# Refining a Minibinder Against a Putative Pre-16S rRNA Nuclease

The target is a putative pre-16S rRNA nuclease from the Parcubacteria group, possibly one domain of it.

Target sequence: MKEYLGVDWGEKRIGLAVGNDEIKIATPFKTVANLEELLAVIEAEAIESLVIGDPRKMSGAAANNPLWLDFMARLQKKSACSVILLDERLSSLAADALPGTKKTKASRDEIAATLILQSYFDQVI

Starting binder: QFLSAEKIERIERKLERMIERFGFETYREAIDYVRVLAEKRRDKGLDPDIYLLLIEILRRMEERAKQ

A model of the two together, with the target as the first chain:
């Protein structure tokens, strides 16, 4: 696995982060509006694996969100990327270390995606 | 492990991209961030060596940027 995309899914916006298994540092990347824009990023950045925050782990209500279910079904049908769902109860220490929302142009969605991908690097690989 | 000049150069380009994406203004800021990652990994009982290597590479990049 070489190139990863961290994904913070939302109904109106999807935050993205990039990283790789060589340096294992997630960085904020961009925010996209929908699956089609996400698929374009996957192609342009030669992404091999997606690390997606699992909204179902945050509350039971998220498990039945039809927009989330539709997103996942369509993503799995249209993309050849490996998809990794991550339990998103992140360490606050990693969030504290980021240069963060005060200094960077990165949106809160992009920061959330960065934390998702960095948690994967810190805990899994 | 053995690092070729080609691999080091590739890593340096990725580190420059990281610096740009985070909006770091100095190599020192990037070094400080990577040190936190190394310490978190060590605190979990995992090998921090990749981050220690990146810190060394960043220090060399910092030295080259000085005049």
């Amino acid at each position: 696995m070489k190139e990863y995309l961290g994904v913070d899914w939302g109904e109106k916006r999807i935050g993205l982060a990039v990283g790789n298994d060589e340096i294992k540092i997630a960085t904020p990347f961009k925010t996209v509006a929908n699956l089609e824009e996400l698929l374009a990023v996957i192609e342009a950045e030669a992404i091999e694996s997606l690390v997606i925050g699992d909204p179902r782990k945050m509350s039971g209500a998220a498990a039945n969100n039809p927009l989330w279910l539709d997103f996942m079904a369509r993503l799995q049908k249209k993309s050849a990327c490996s998809v990794i769902l991550l339990d998103e109860r992140l360490s606050s220490l990693a969030a504290d270390a980021l240069p963060g929302t005060k200094k960077t142009k990165a949106s809160r969605d992009e920061i959330a995606a960065t934390l998702i991908l960095q948690s994967y690097f810190d805990q899994v690989i | 492990q053995f690092l070729s000049a080609e691999k080091i150069e590739r890593i340096e380009r990725k580190l420059e991209r990281m610096i740009e994406r985070f909006g770091f203004e100095t190599y020192r800021e990037a070094i400080d961030y990577v040190r936190v990652l190394a310490e978190k990994r060590r605190d979990k009982g995992l090998d921090p060596d990749i981050y220690l290597l990146l810190i060394e590479i960043l220090r060399r990049m910092e030295e080259r940027a000085k005049q």

Everything below, structures and outcomes alike, is computed from a model's own judgment of the interface; nothing has been measured.

## Helix 2, the loop before it, and the start of helix 1

The first step makes two mutations, E29F and Y33F. For binding to the target, the pair is predicted to be strongly detrimental, so the best design so far remains the starting one. Both residues sit on binder helix 2. Glu29 has no steady target contact, while Tyr33 lies against target Ala97 and Leu98. With both changed, the model settles on no clear placement. Perhaps losing Tyr33's hydroxyl or Glu29's charge matters, but the pair cannot say which.

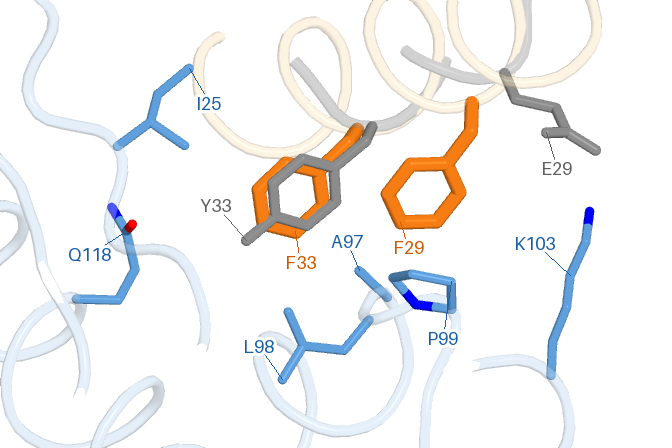
Y33F and E29F laid onto the earlier design's pose, old side chains gray, new ones orange, and target residues including Ala97, Leu98 and Lys103 blue. Each close-up shows one of several predicted models, with close polar atoms joined by dashes; the text goes by what most predictions agree on, which may be fewer bonds.

The next step combines G23Y, in the loop between helices 1 and 2, with V34D on helix 2. G23Y with V34D: a much worse binder, by prediction, and the best design so far is kept. Gly23 only grazes target Lys103, and Val34 only grazes Ile25. The double mutant has no dependable modelled placement. One plausible reason is that Asp34 brings a charge towards greasy Ile25, though bulky Tyr23 may share the blame.

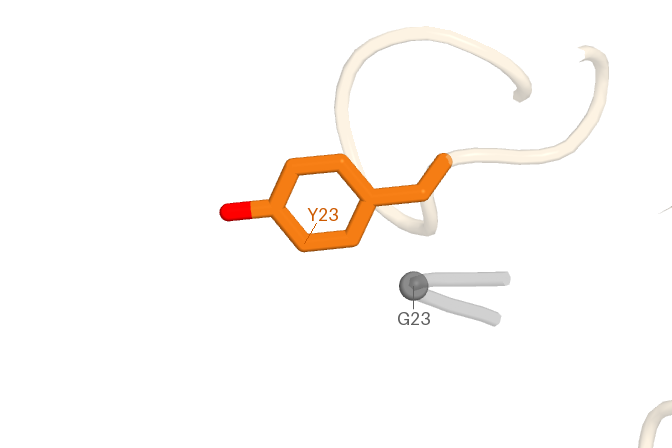
G23Y in the binder's loop, with no target residue close enough to be drawn.

R10E on helix 1 now joins E25D in the loop. Status of the pair: predicted affinity diminished versus the best design so far, which stays in place. Arg10 forms a salt bridge with target Glu22, and Glu25 rests against Lys103. Neither contact can be read reliably in the variant. E25D keeps its negative charge, whereas Glu10 would face Glu22 with like charge, so repulsion there is a reasonable suspicion.

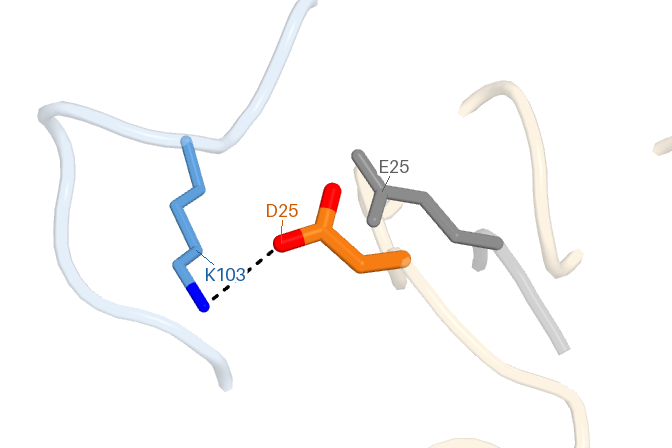
E25D in the binder's loop, with target Lys103.

## Tyr51, Arg41 and the inner side of helix 1

Y33L and Y51F come together in this step. Following them, the complex with the target is predicted to be far less stable, and the best design so far is unchanged. Tyr33 covers Ala97 and Leu98; Tyr51, on helix 3, lies along Lys24 and Ile25 and hydrogen-bonds to the backbone of Lys24. No trustworthy placement remains. Leucine lacks an aromatic ring and phenylalanine lacks a hydroxyl, so either loss could contribute.

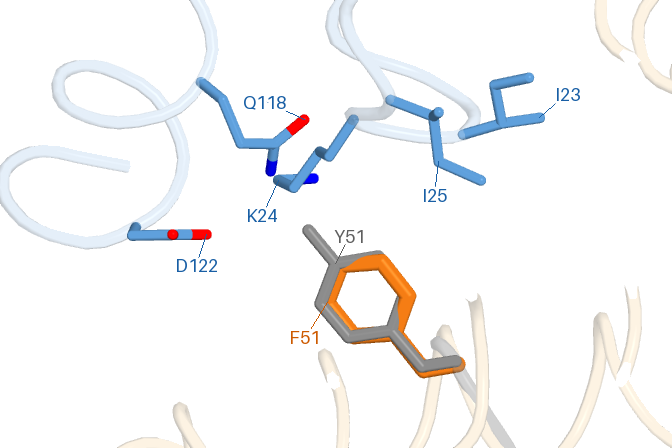
Y51F laid onto the earlier design's pose, near target Lys24, Ile25 and Gln118.

R41A is made alone, on helix 2. It leaves the predicted hold of the binder on the target looser than in the best design so far, which is retained. The side chain of Arg41 hydrogen-bonds to the backbone of target Phe121 and Ile125. Alanine is short and nonpolar and cannot replace those bonds, which probably explains why the modelled placement becomes uncertain.

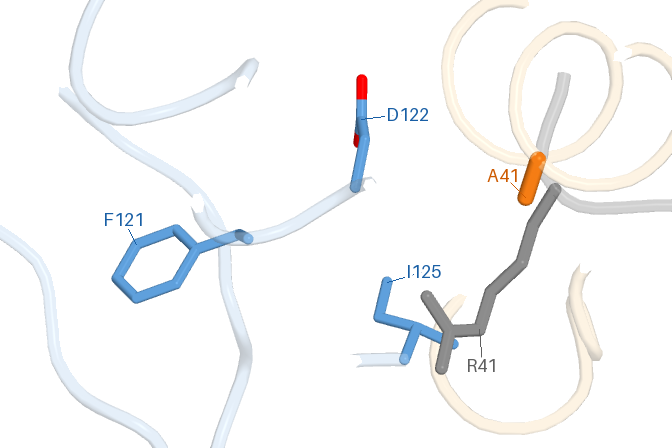
R41A on helix 2, with target Phe121, Asp122 and Ile125.

L15Y, on helix 1, is also made alone. The substitution greatly reduces predicted affinity for the target, and the best design so far stands. Leu15 has no steady target contact, yet with tyrosine the model loses track of how the binder sits. The contacts do not explain this; the larger, more polar side chain may simply fit poorly where it is.

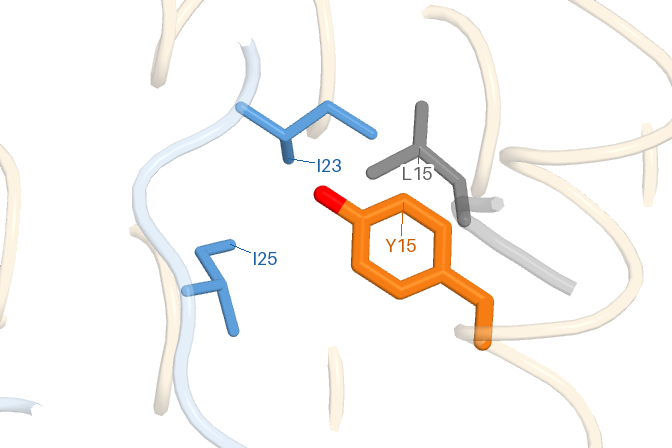
L15Y on helix 1, with target Ile23 and Ile25.

I11L on helix 1 is paired with Y51F on helix 3. For binding to the target, the pair is predicted to be detrimental, and it is not carried forward. Residue 11 moves from Ile23 to Glu22, and binder Ile50 also comes to touch Glu22. Phe51 still covers Lys24 and Ile25 but no longer hydrogen-bonds to the Lys24 backbone. That missing bond is a likely contributor, though I11L is not cleared.

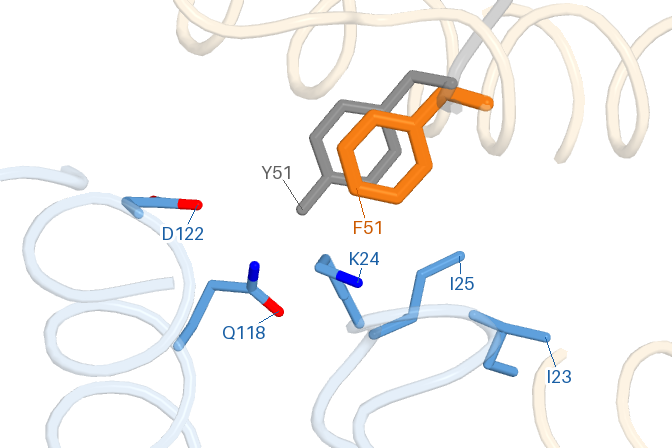
Y51F on helix 3, with target Lys24, Ile25 and Gln118.

## The end of helix 1 and the neighbouring loop

R21Q and F22M change two neighbours near the end of helix 1. Together: about the same predicted binding, so the best design so far is kept. Gln21 still touches Thr27 and adds a hydrogen bond to it. Phe22 reaches Thr27, Pro28, Leu98 and Thr114; Met22 keeps Thr27 and reaches Pro99 instead. Binder Val36 also leaves Ala97. Perhaps the gains and losses offset, since methionine is still a sizeable nonpolar side chain.

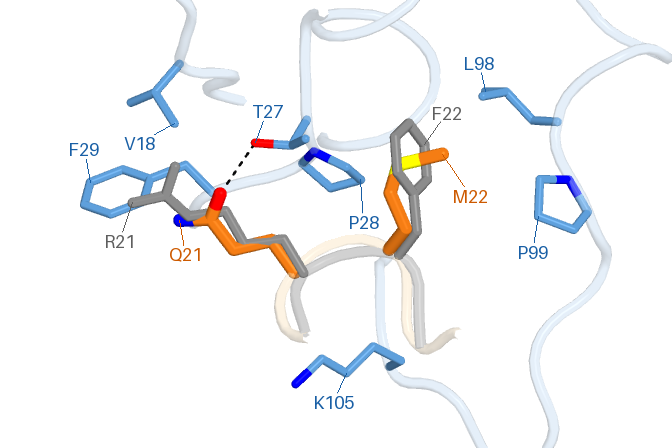
F22M and R21Q on helix 1, with target residues including Thr27, Pro28, Leu98 and Pro99.

K40R on helix 2 is tried with Y51R on helix 3. Status of the pair: predicted affinity diminished versus the best design so far, which remains. Lys40 has only slight contacts; Arg40 gains a hydrogen bond to Ser92, a salt bridge with Asp122 and contact with Leu93. Arg51 keeps the bond to the Lys24 backbone and also pairs with Asp122, but it gives up Tyr51's cover over Lys24 and Ile25. Losing that aromatic surface may outweigh the new polar contacts.

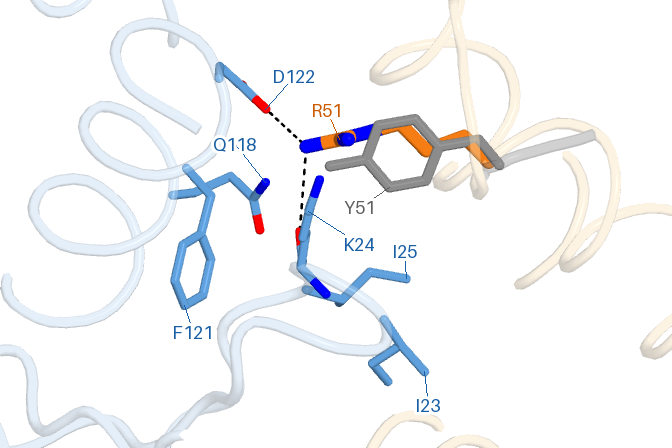
Y51R on helix 3, with target Lys24, Ile25 and Asp122.

E25W, in the loop, is made alone. Following it, the complex with the target is predicted to be about equally stable, and the best design so far is retained. Glu25 rests against target Lys103; Trp25 makes no steady contact at all. The original touch therefore seems to contribute little, despite the suitable opposite charges.

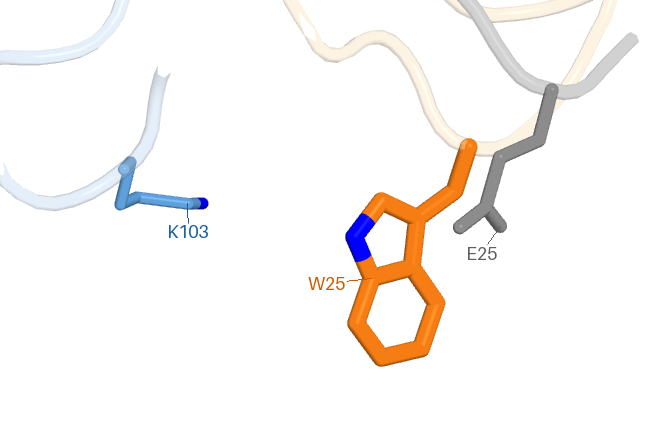
E25W in the binder's loop, with target Lys103.

## Residue 41 and the helix 3 contacts

R41K returns to helix 2, alone. It leaves the predicted hold of the binder on the target tighter, and this variant becomes the best design so far. Arg41 bonded to the backbone of Phe121 and Ile125; Lys41 bonds to the backbone of Asp122 and lies against that residue. Lysine keeps the positive charge, which should suit acidic Asp122. Nearby, Tyr33 trades Ala97 for Leu93 and Pro99, and Val36 leaves Ala97.

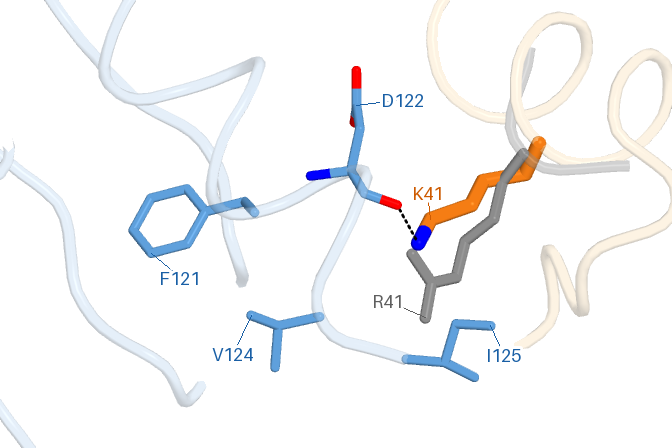
R41K on helix 2, with target Phe121, Asp122 and Ile125.

L15Q on helix 1 is combined with L54A on helix 3. The two substitutions greatly reduce predicted affinity for the target, and the R41K design remains the best so far. Leu15 merely brushes Ile23, and Gln15 loses even that. Leu54 sits on Ile23 and Ile25, while Ala54 keeps only a faint touch on Ile25. Helix 1 shifts as well: Ile11 and Lys14 both lose Glu22. Alanine's small size, with no polar group to compensate, is a plausible part of the problem.

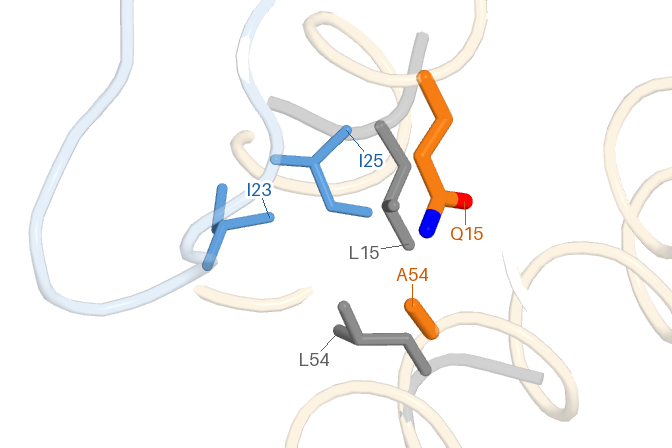
L54A and L15Q, with target Ile23 and Ile25.

R21E and Y51E are made together. For binding to the target, the pair is predicted to be strongly detrimental, and the best design so far is unchanged. Arg21 lies against Val18 and Thr27. Tyr51 touches Lys24, bonds to its backbone and hydrogen-bonds to Gln118. With two glutamates, no clear placement survives. Each mutation adds a negative charge, and Glu51 also removes an aromatic ring, so the cause stays shared.

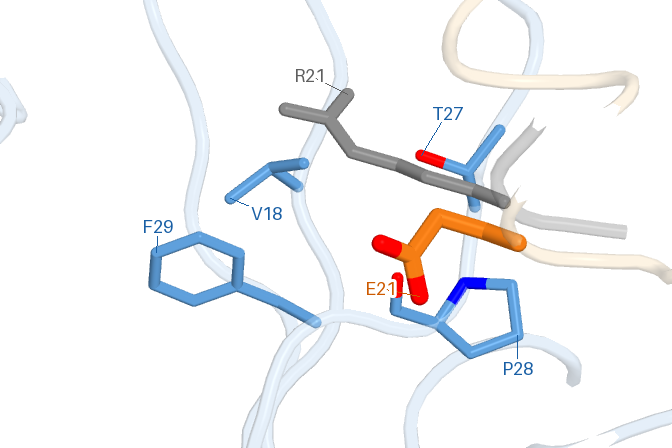
R21E on helix 1, with target Val18, Thr27, Pro28 and Phe29.

K40R on helix 2 now comes with L54N on helix 3. The pair: a far better binder, by prediction, and it is carried forward as the best design so far. Arg40 keeps Leu93 and adds a hydrogen bond to Ser92 and a salt bridge with Asp122. Asn54 gives up Ile25 but still touches Ile23 and hydrogen-bonds to its backbone. These polar gains probably help, though the step does not divide the credit.

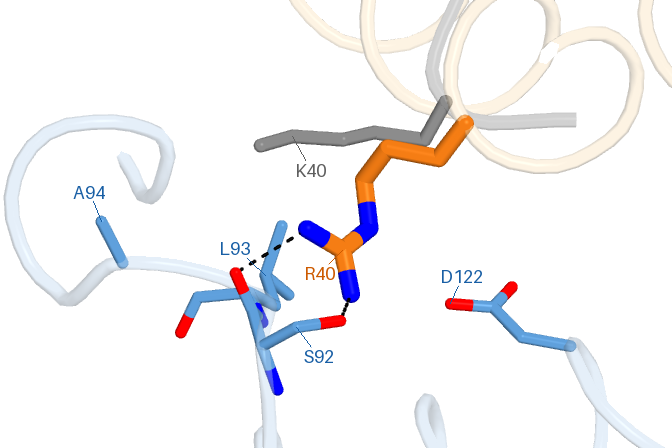
K40R on helix 2, with target Ser92, Leu93, Ala94 and Asp122.

## Helix 1 against Glu22 and Thr27

I11R, on helix 1, is made alone. Status of the mutation: predicted affinity about the same as in the best design so far, which is kept. Ile11 rests against Glu22; Arg11 touches Glu22 and Ile23 and forms a salt bridge with the former. The charges match well, but Arg10 and Lys14 already bring positive charge to this patch, so one more may add little.

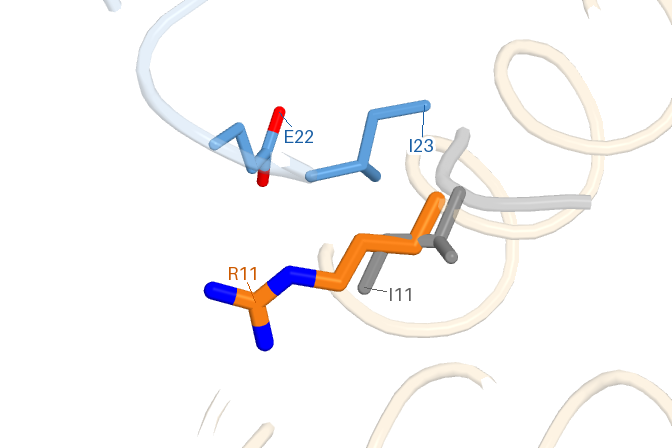
I11R on helix 1, with target Glu22 and Ile23.

F22M on helix 1 joins I50T on helix 3. Following the pair, the complex with the target is predicted to be more stable, and this becomes the best design so far. The contacts do not readily explain it. Met22 keeps only Thr27, losing Pro28, Leu98, Pro99 and a bond from Phe22's own backbone to Thr104. Arg40 loses its salt bridge with Asp122. On the other side, Thr50 adds Lys24 to Ile23, and Arg21 reaches Phe29.

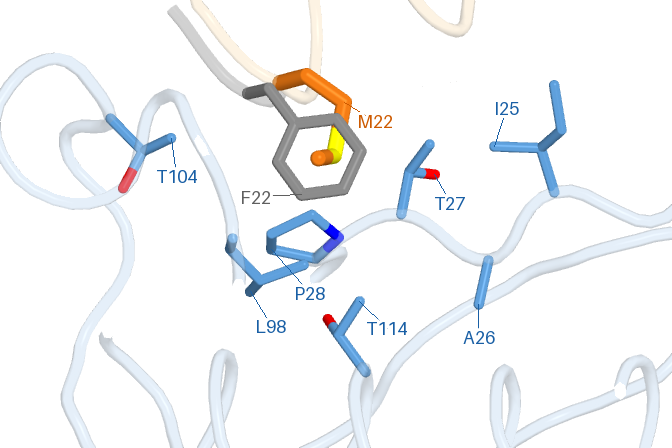
F22M on helix 1, with target residues including Thr27, Pro28, Leu98 and Thr104.

I11E on helix 1 is tried with L37F on helix 2. The pair leaves the predicted hold of the binder on the target much looser, and the best design so far stays. Ile11 touches Glu22, and Leu37 sits against Ile25 and Gln118. Neither contact can be traced in the variant. Glu11 would put like charge beside Glu22, a probable handicap, but the bulkier Phe37 may also disturb the fit.

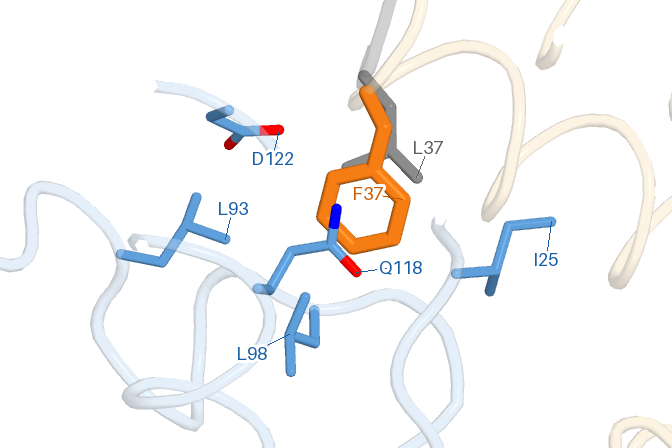
L37F on helix 2, with target Ile25, Leu93 and Gln118.

F24Y in the loop is combined with Y33L on helix 2. The substitutions greatly reduce predicted affinity for the target, and the best design so far is not replaced. Phe24 rests on Gly100, and Tyr33 on Leu98 and Pro99. No reliable placement remains. Leu33 gives up an aromatic ring above these nonpolar residues, which may matter, but F24Y was changed too.

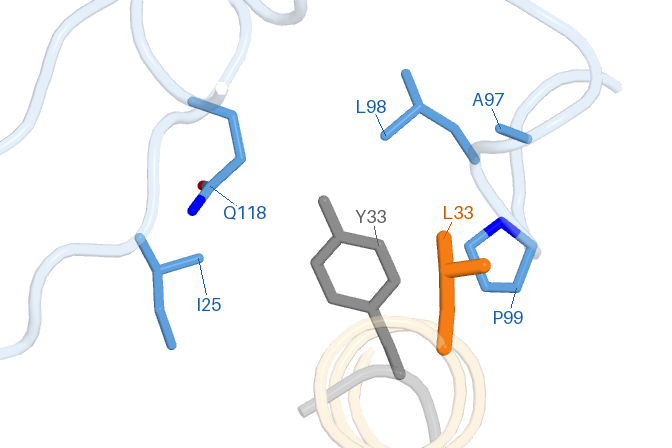
Y33L laid onto the earlier design's pose, with target Ala97, Leu98 and Pro99.

## The resulting interface

The overall best is the design that gained F22M and I50T, on top of R41K, K40R and L54N. It is predicted to be far better than the starting binder.

Final binder: QFLSAEKIERIERKLERMIERMGFETYREAIDYVRVLAERKRDKGLDPDTYLLNIEILRRMEERAKQ

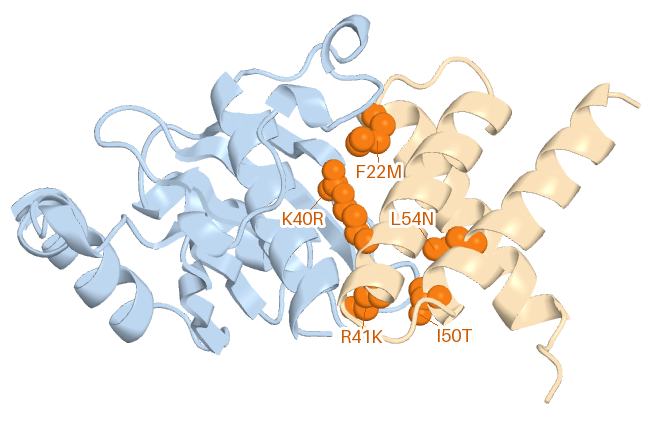
The whole final complex, target pale blue and binder pale orange, with the side chains that differ from the start as orange spheres.

## What this target wants from a binder

The predictions favor a positively charged residue at 41, where lysine does better than arginine and alanine does worse, each tested alone. It meets the target's Phe121 to Ile125 stretch. Arginine at 40 and asparagine at 54 look promising, reaching Ser92 and the Ile23 backbone, but they were credited only as a pair. Alanine at 54 appeared in a much weaker pair.

Tyrosine is the safest choice at 51, over Lys24 and Ile25: phenylalanine, arginine and glutamate all came in losing pairs. Tyrosine at 33, by Leu98 and Pro99, deserves the same caution, since phenylalanine and leucine fared no better in theirs.

Around Glu22, the model favors positive charge at 10 and accepts isoleucine or arginine at 11; acids at either position occurred only in losing pairs. Methionine at 22 is tolerated, and it joined threonine at 50 in a favorable pair. Position 25 is forgiving, as tryptophan there changed little. Leucine is best left at 15, where tyrosine alone was costly, and at 37, where phenylalanine was tested only beside I11E.